Side-chain replacements in a nanobody directed at a bacterial carbon-nitrogen hydrolase

The site on this nitrilase-related carbon-nitrogen hydrolase combines nonpolar side chains with a strand edge offering backbone hydrogen bonds. A binder must cover the former without crowding them while satisfying the latter. All structures and binding outcomes below are computed, not measured.

Target: RFEREDWDIAPGHGLQVFDTALGKIGVIICYDAEFPLLARALVDAGAEILLAPSCTETLAGYTRVKVGAMARALENQCITVHAPTVGAADWCPAVDANTGAAAIYGPPDLGFPETGILAQTDLNQPGWAMADISLDAISRVRREGAVLNHAHWCEQEKRTTAPVTRINGA

Starting nanobody: EVQLVESGGGLVQTGGSLRLSCTASGSISRFILMGWYRQVPGTQYELVAGILIGGLRLYEDSVKGRFTISRDNAKNTLYLQMNSLKPEDTGMYYCAGLSFRTKRFSWGQGTQVTVSS

The predicted pose of the binder on its target:
């Protein structure tokens, strides 16, 4: 069973970033990984790595969090670690056995695989998906990548606050 | 509350290898992040390598390809395999872990690594 108290991270409550020598690490638990604005708030606070622990019972549930984690890595040019709890998870004792595969995602750009997948396990295989990166890989891609998703995020505001034009047919 | 104790440091010639171990007094499964830090005399601490829950390993550029971090949850031990050592790697090496529950780092007392030219 998943208990959010141990993480102090819940929908509609305060978001936290762990300030470490690896940089700032944010956590987007389960459903939260499916929402771009929650992850972006952590990234705006400096997060370069987002941990996405999840407790999903179905393939569809797992897939939603997977798609979310990949999208968050792309749009923020950050690393997301999708850690489904296949079996008991000591670091988060509230989670039960569930369906999933561990994976590590990044932006498909400079210094990262073209697929955006650094590592992943087969579905329902216990264990971690291991990947190695340099500490400055995220700052480098955000500065020198072929695209600048992280830096250009705010340019969306002018377009999203304008009315959407509806075009009528004949 | 979990104590971390490093071992495996010593004197080694350039090009040599050392394997550092960090043994915990309790389960290391509680750490969402563990890492090796070093302090070269006259400098600040720098992260050498880190390993996050889920399997992401991060390395300082100067050690990537030469050092490998790993953890063994069954033995409650974090390792740093150090190959192709250079005099610039000389320093005091510390093990650290970040507990998700307490939101605090646990630190070891360090082990000295000295690389002679």
């Amino acid at each position: 069973r998943f208990e959010r108290e141990d993480w102090d991270i819940a929908p509609g409550h305060g978001l936290q970033v762990f300030d470490t020598a690896l940089g700032k690490i944010g956590v987007i638990i389960c459903y939260d990984a499916e929402f771009p604005l929650l992850a972006r708030a952590l990234v705006d606070a400096g997060a370069e790595i987002l941990l996405a622990p999840s407790c999903t019972e179905t393939l569809a549930g797992y897939t939603r969090v997977k798609v979310g984690a990949m999208a968050r890595a792309l749009e923020n040019q950050c690393i997301t670690v999708h850690a489904p709890t296949v079996g008991a998870a000591d670091w988060c004792p509230a989670v039960d056995a569930n369906t999933g595969a561990a994976a590590i995602y990044g932006p498909p750009d400079l210094g990262f695989p073209e697929t955006g997948i650094l590592a992943q396990t087969d579905l329902n295989q216990p264990g971690w998906a291991m990947a190695d990166i340099s500490l400055d890989a995220i700052s480098r891609v955000r500065r020198e990548g072929a695209v600048l998703n992280h830096a250009h995020w705010c340019e969306q505001e002018k377009r999203t606050t304008a009315p959407v034009t509806r075009i009528n047919g004949a | 509350e979990v104590q971390l104790v490093e071992s495996g440091g010593g004197l080694v010639q350039t090009g040599g290898s050392l394997r550092l171990s960090c043994t915990a007094s309790g389960s290391i499964s509680r750490f969402i992040l563990m890492g090796w830090y070093r302090q070269v005399p006259g400098t600040q601490y720098e992260l050498v390598a880190g390993i996050l829950i889920g399997g992401l390993r991060l390395y300082e550029d100067s050690v990537k390809g030469r050092f490998t971090i790993s953890r063994d949850n069954a033995k409650n031990t974090l390792y740093l395999q150090m190959n192709s050592l250079k005099p610039e790697d000389t320093g005091m090496y510390y093990c650290a872990g970040l507990s998700f529950r307490t939101k605090r780092f646990s630190w070891g007392q360090g082990t000295q690594v000295t690389v002679s030219s």

Numbering is sequential along each chain. Replacements are always in the binder, and each mutant is compared with the parent sequence, the best design so far.

With valine in place of Gly54 and leucine in place of Phe100, predicted binding falls. In CDR2, Val54 keeps the backbone hydrogen bond to target Ala129 and reaches Val81 and Ile104, but neighboring binder residues lose contacts. In CDR3, Leu100 trades target Trp7 for Val27 and Trp91. Either change could be responsible.

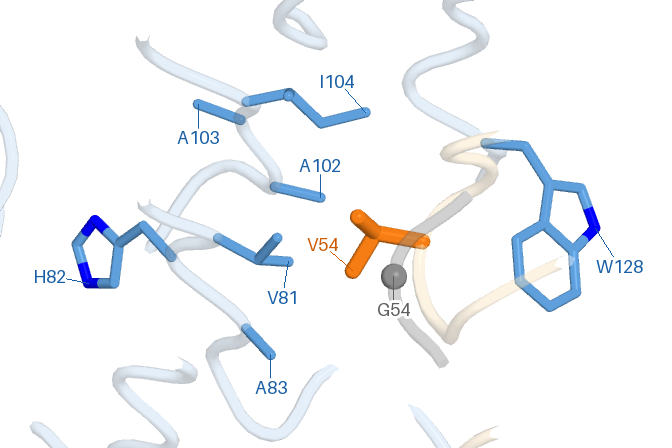
Valine in place of Gly54 near target Val81, Ala83 and Ile104, with the old side chain gray, the new orange and the target blue. The close-ups each come from a single predicted structure, whose polar contacts are dashed; only those that persist from model to model count as bonds in the text.

Relative to the parent sequence, tyrosine in place of Leu56 and histidine in place of Arg57 make the modelled interaction far weaker. The mutant cannot be placed reliably. In the parent, these CDR2 residues respectively nestle among target Ile49, Ile79, Val81 and Ile104 and form a salt bridge with Asp132. A ring may overfill that aliphatic pocket.

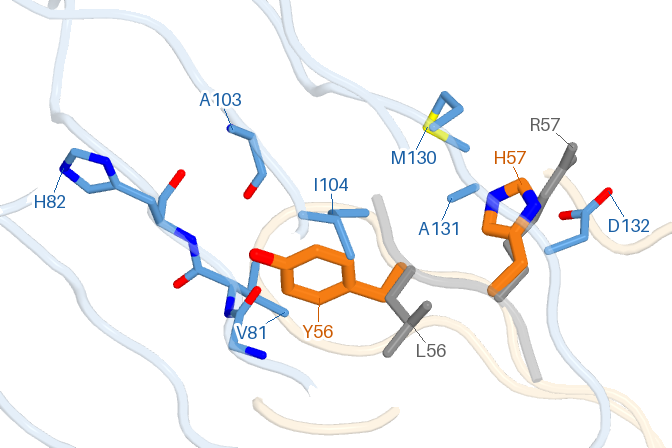
Tyrosine in place of Leu56 and histidine in place of Arg57, overlaid on the parent pose near target Val81, Ile104 and Asp132.

Given tyrosine in place of Ile32, tryptophan in place of Leu56 and lysine in place of Tyr59, affinity is predicted to be far lower. Again no dependable binding geometry emerges. Crowding at binder position 56 is a plausible common cause, although CDR1 Ile32, which meets target Phe18 and Leu51, and CDR2 Tyr59, beside target Asp132, also change.

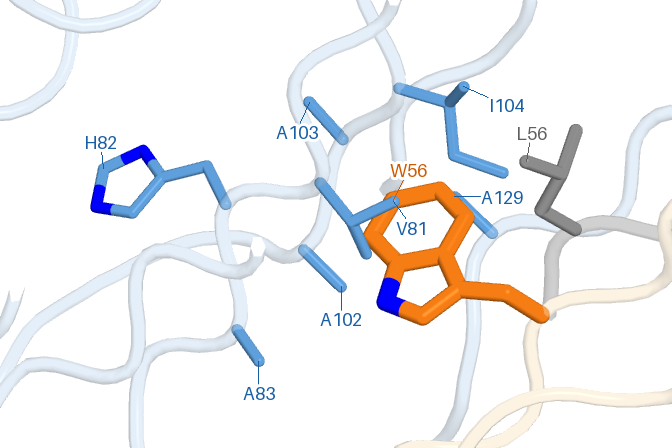
Tryptophan in place of Leu56, overlaid on the parent pose near target Val81, Ala83 and Ile104.

Alanine in place of Gly55, arginine in place of Leu98 and histidine in place of Lys103 give worse computed binding. Ala55 retains its backbone bond to target Ala131 and touches Trp128. In CDR3, however, Arg98 only grazes target Phe18 and His103 leaves it, perhaps uncovering a ring that suits hydrocarbon neighbors.

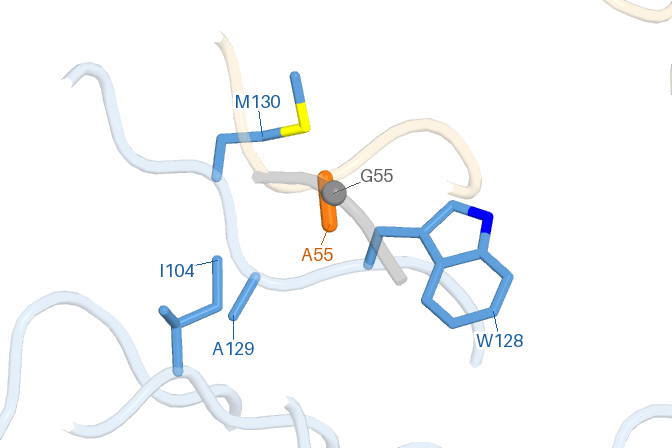
Alanine in place of Gly55 beside target Trp128, Ala129 and Met130.

The binder bearing serine in place of Arg57 and phenylalanine in place of Tyr59 is expected to engage less tightly than the parent. Both positions keep their backbone bonds to the target, but serine cannot form the salt bridge with target Asp132, the likeliest source of the loss.

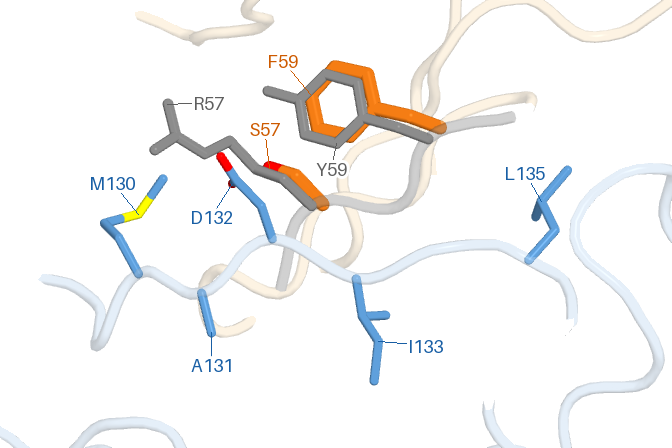
Serine in place of Arg57 and phenylalanine in place of Tyr59 along target Asp132, Ile133 and Leu135.

With phenylalanine in place of Ser27, isoleucine in place of Leu33 and glutamine in place of Arg57, predicted binding drops sharply. In CDR1, Phe27 finds no lasting partner and Ile33 exchanges target Thr20 for Ile25. Neutral Gln57 forfeits the salt bridge, while binder Leu56 loses target Ala131 and Ile133. These losses may compound.

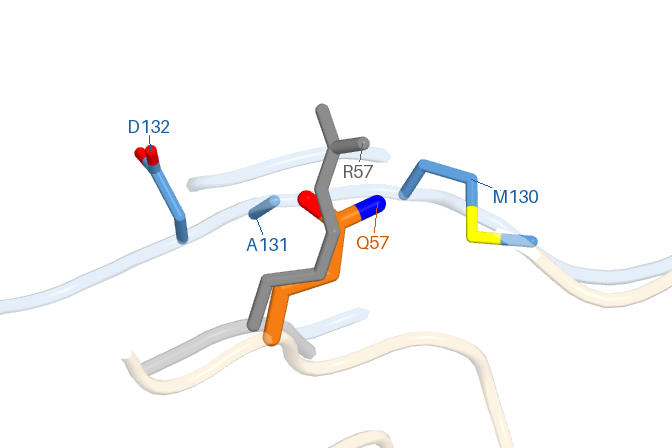
Glutamine in place of Arg57 beside target Met130 and Asp132.

Against the parent, leucine in place of Ile28 and leucine in place of Phe100 weaken the modelled interaction. CDR1 position 28 stays clear of the target. Leu100 gains target Ile9, Val27 and Trp91 but again gives up Trp7, so extra neighbors apparently need not compensate for an aromatic ring.

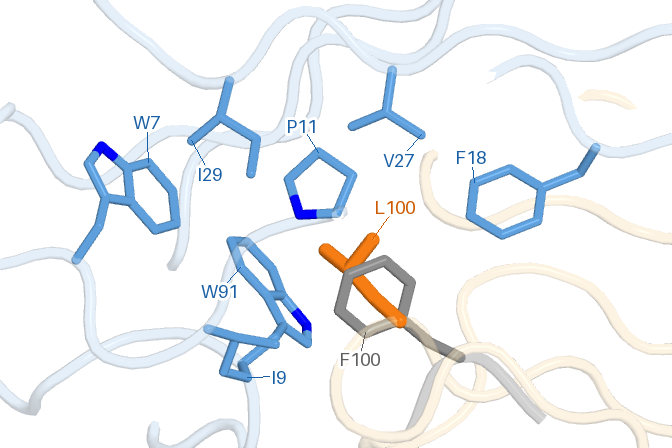
Leucine in place of Phe100 among target Trp7, Ile9, Phe18 and Val27.

For isoleucine in place of Leu56, aspartate in place of Leu58 and leucine in place of Tyr59, expected affinity is lower. Ile56 misses target Ile79 and Ala131, Asp58 retains only target Leu22, and Leu59 disengages. A carboxylate is probably ill suited to the nonpolar patch that Leu58 covers in the parent.

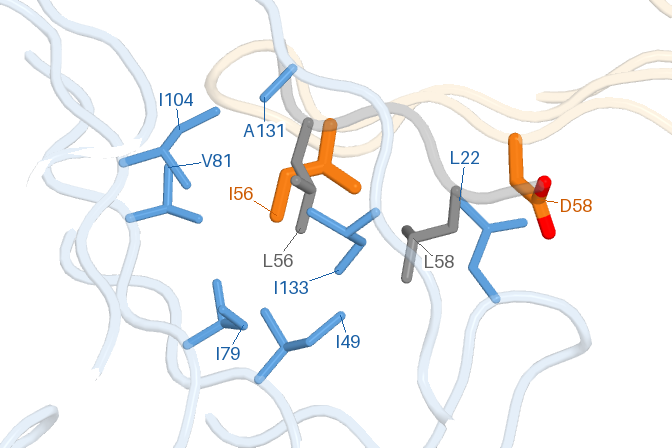
Isoleucine in place of Leu56 and aspartate in place of Leu58 near target Leu22, Ile49 and Ile133.

Threonine in place of Gly54 and proline in place of Phe100 worsen computed binding. Pro100 still meets target Trp7 and Phe18, though with a smaller surface to offer. Thr54 touches target Val81 and Trp128 but loses the Ala129 bond, and binder Ile51 and Ile53 leave Trp128, suggesting a displaced loop.

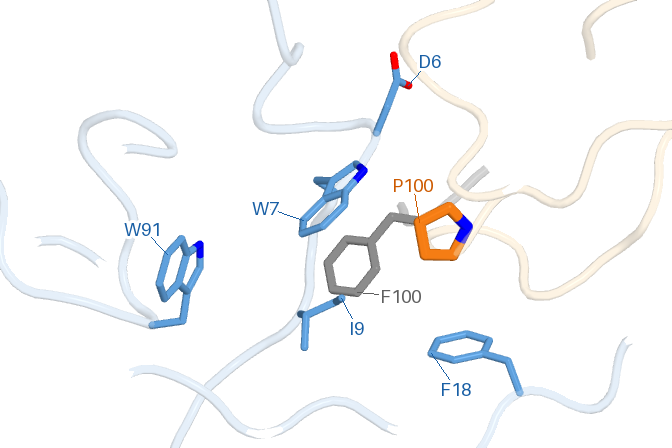
Proline in place of Phe100 near target Trp7 and Phe18.

A binder carrying tryptophan in place of Leu33, phenylalanine in place of Leu52 and tyrosine in place of Phe105 is predicted to hold less tightly. Trp33 and CDR2 Phe52 both lose target Leu22, possibly through excess bulk. In CDR3, Tyr105 exchanges contact with target Thr20 for a hydrogen bond to the Asp19 backbone.

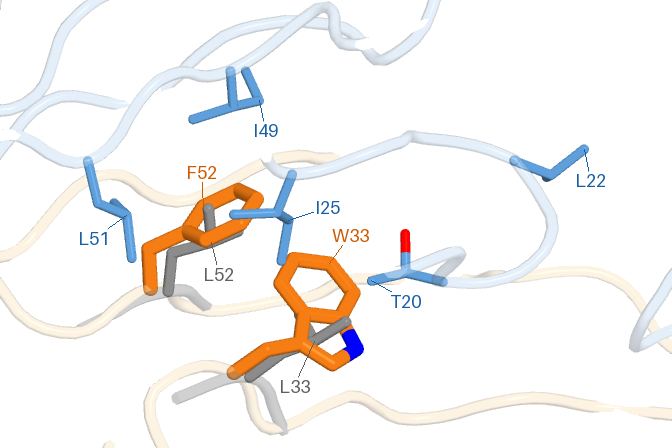
Phenylalanine in place of Leu52 and tryptophan in place of Leu33 near target Thr20, Leu22 and Ile25.

With valine in place of Leu52, tyrosine in place of Leu58 and arginine in place of Lys103, predicted binding rises. Val52 shifts from target Leu22, Ile25 and Ile49 to Leu51, and Tyr58 keeps Leu22 and Leu135. Arg103 retains target Phe18 and adds hydrogen bonds to His13 and Gln16, which may help offset binder Tyr59 losing its backbone bonds. No replacement is tested alone, and together they become the parent sequence.

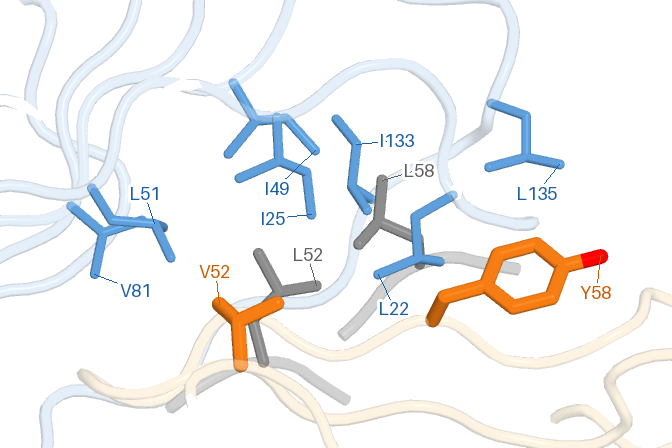
Tyrosine in place of Leu58 and valine in place of Leu52 near target Leu22, Leu51 and Leu135.

Relative to this parent, tyrosine in place of Ser27 and phenylalanine in place of Gly54 make the modelled interaction far weaker. Previously unengaged, position 27 now reaches target Glu3 and Pro93. Phe54 meets target Phe2 and Trp128 but lacks the Ala129 bond, while binder Ile51 loses Trp128 and Met130. As with valine and threonine, added bulk here seems to disturb neighboring residues.

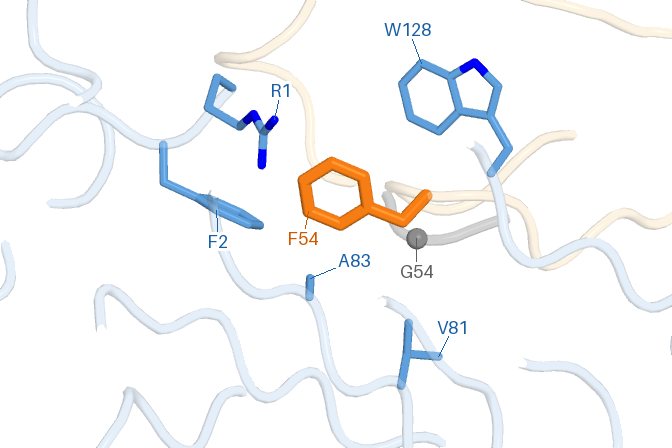
Phenylalanine in place of Gly54 near target Phe2, Ala83 and Trp128.

Given glutamine in place of Arg30 and isoleucine in place of Leu56, computed affinity is lower. CDR1 loses a salt bridge to target Asp90. Ile56 keeps the same neighbors as leucine, but the binder loses its Ala129 bond and the contact of its Ile51 with Met130. The contacts leave the cause unsettled.

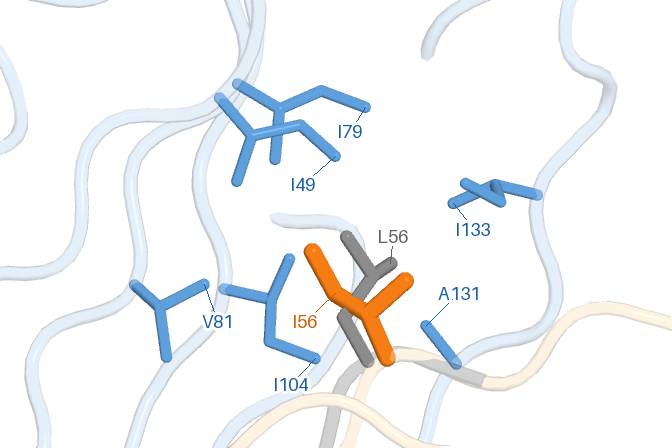
Isoleucine in place of Leu56 among target Ile49, Val81, Ile104 and Ile133.

Proline in place of Arg30 and leucine in place of Ile53 give better predicted binding. Pro30 merely brushes target Asp6 and Trp7. In CDR2, Leu53 trades target Pro53 and Trp91 for Trp7, keeping Leu51 and Trp128. The Asp90 salt bridge and Ala129 bond both disappear, so neither seems essential. Closer nonpolar fit or a stiffer CDR1 could explain the gain, and both replacements enter the parent sequence.

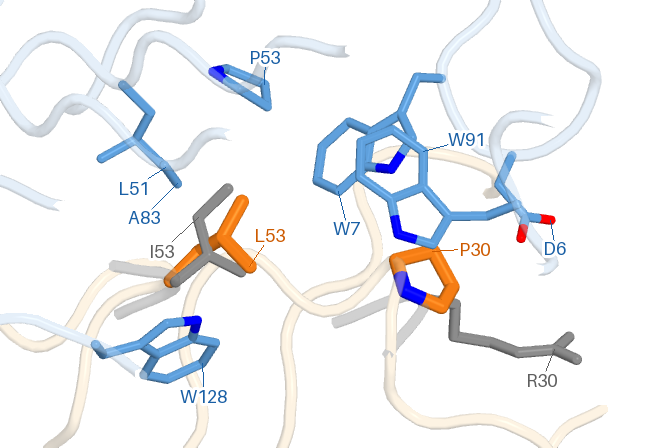
Leucine in place of Ile53 and proline in place of Arg30 near target Trp7, Leu51 and Trp128.

The binder bearing arginine in place of Tyr58 and asparagine in place of Tyr59 is expected to engage less tightly. Arg58 keeps target Leu22 and Leu135 and adds Ile133, but brings charge to a nonpolar patch. Asn59 loses target Asp132. Either may be costly.

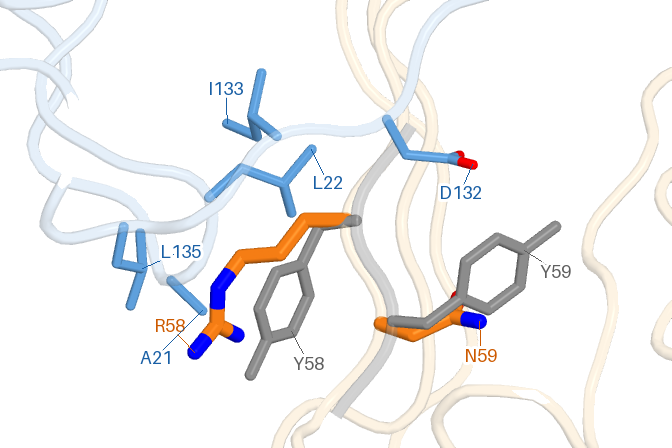
Arginine in place of Tyr58 and asparagine in place of Tyr59 near target Leu22, Asp132 and Leu135.

The best design overall carries Pro30, Val52, Leu53, Tyr58 and Arg103. It has a confidently modelled interface and is predicted to bind far better than the starting nanobody.

Final nanobody: EVQLVESGGGLVQTGGSLRLSCTASGSISPFILMGWYRQVPGTQYELVAGIVLGGLRYYEDSVKGRFTISRDNAKNTLYLQMNSLKPEDTGMYYCAGLSFRTRRFSWGQGTQVTVSS

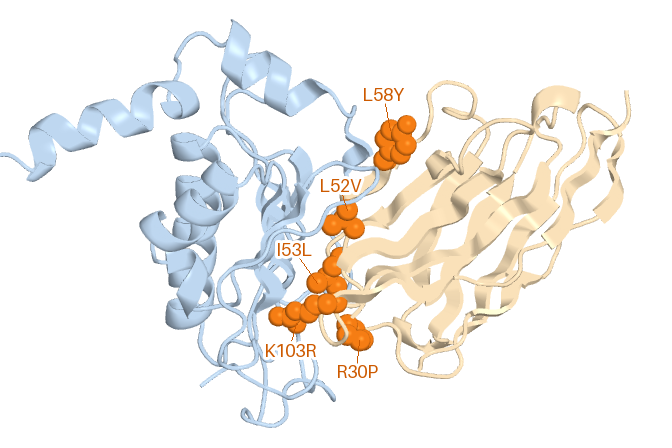
The final complex, with the target pale blue, the binder pale orange and side chains differing from the start as orange spheres.

The predictions favor a CDR2 that pairs with the target strand at Ala131 and Ile133 through binder Gly55 and Arg57, with the arginine also bridging to Asp132. They favor leucine at binder position 56 in the aliphatic pocket, compact nonpolar residues at 52 and 53 against target Leu51, and tyrosines at 58 and 59. In CDR3, Leu98, Phe100 and Arg103 cover target Phe18, with the phenylalanine reaching Trp7 and the arginine bonding to Gln16. Although every inference rests on combined replacements, the predictions argue against rings at binder position 56, added bulk at 54, charge at 58, and removal of the arginine at 57 or the ring at 100.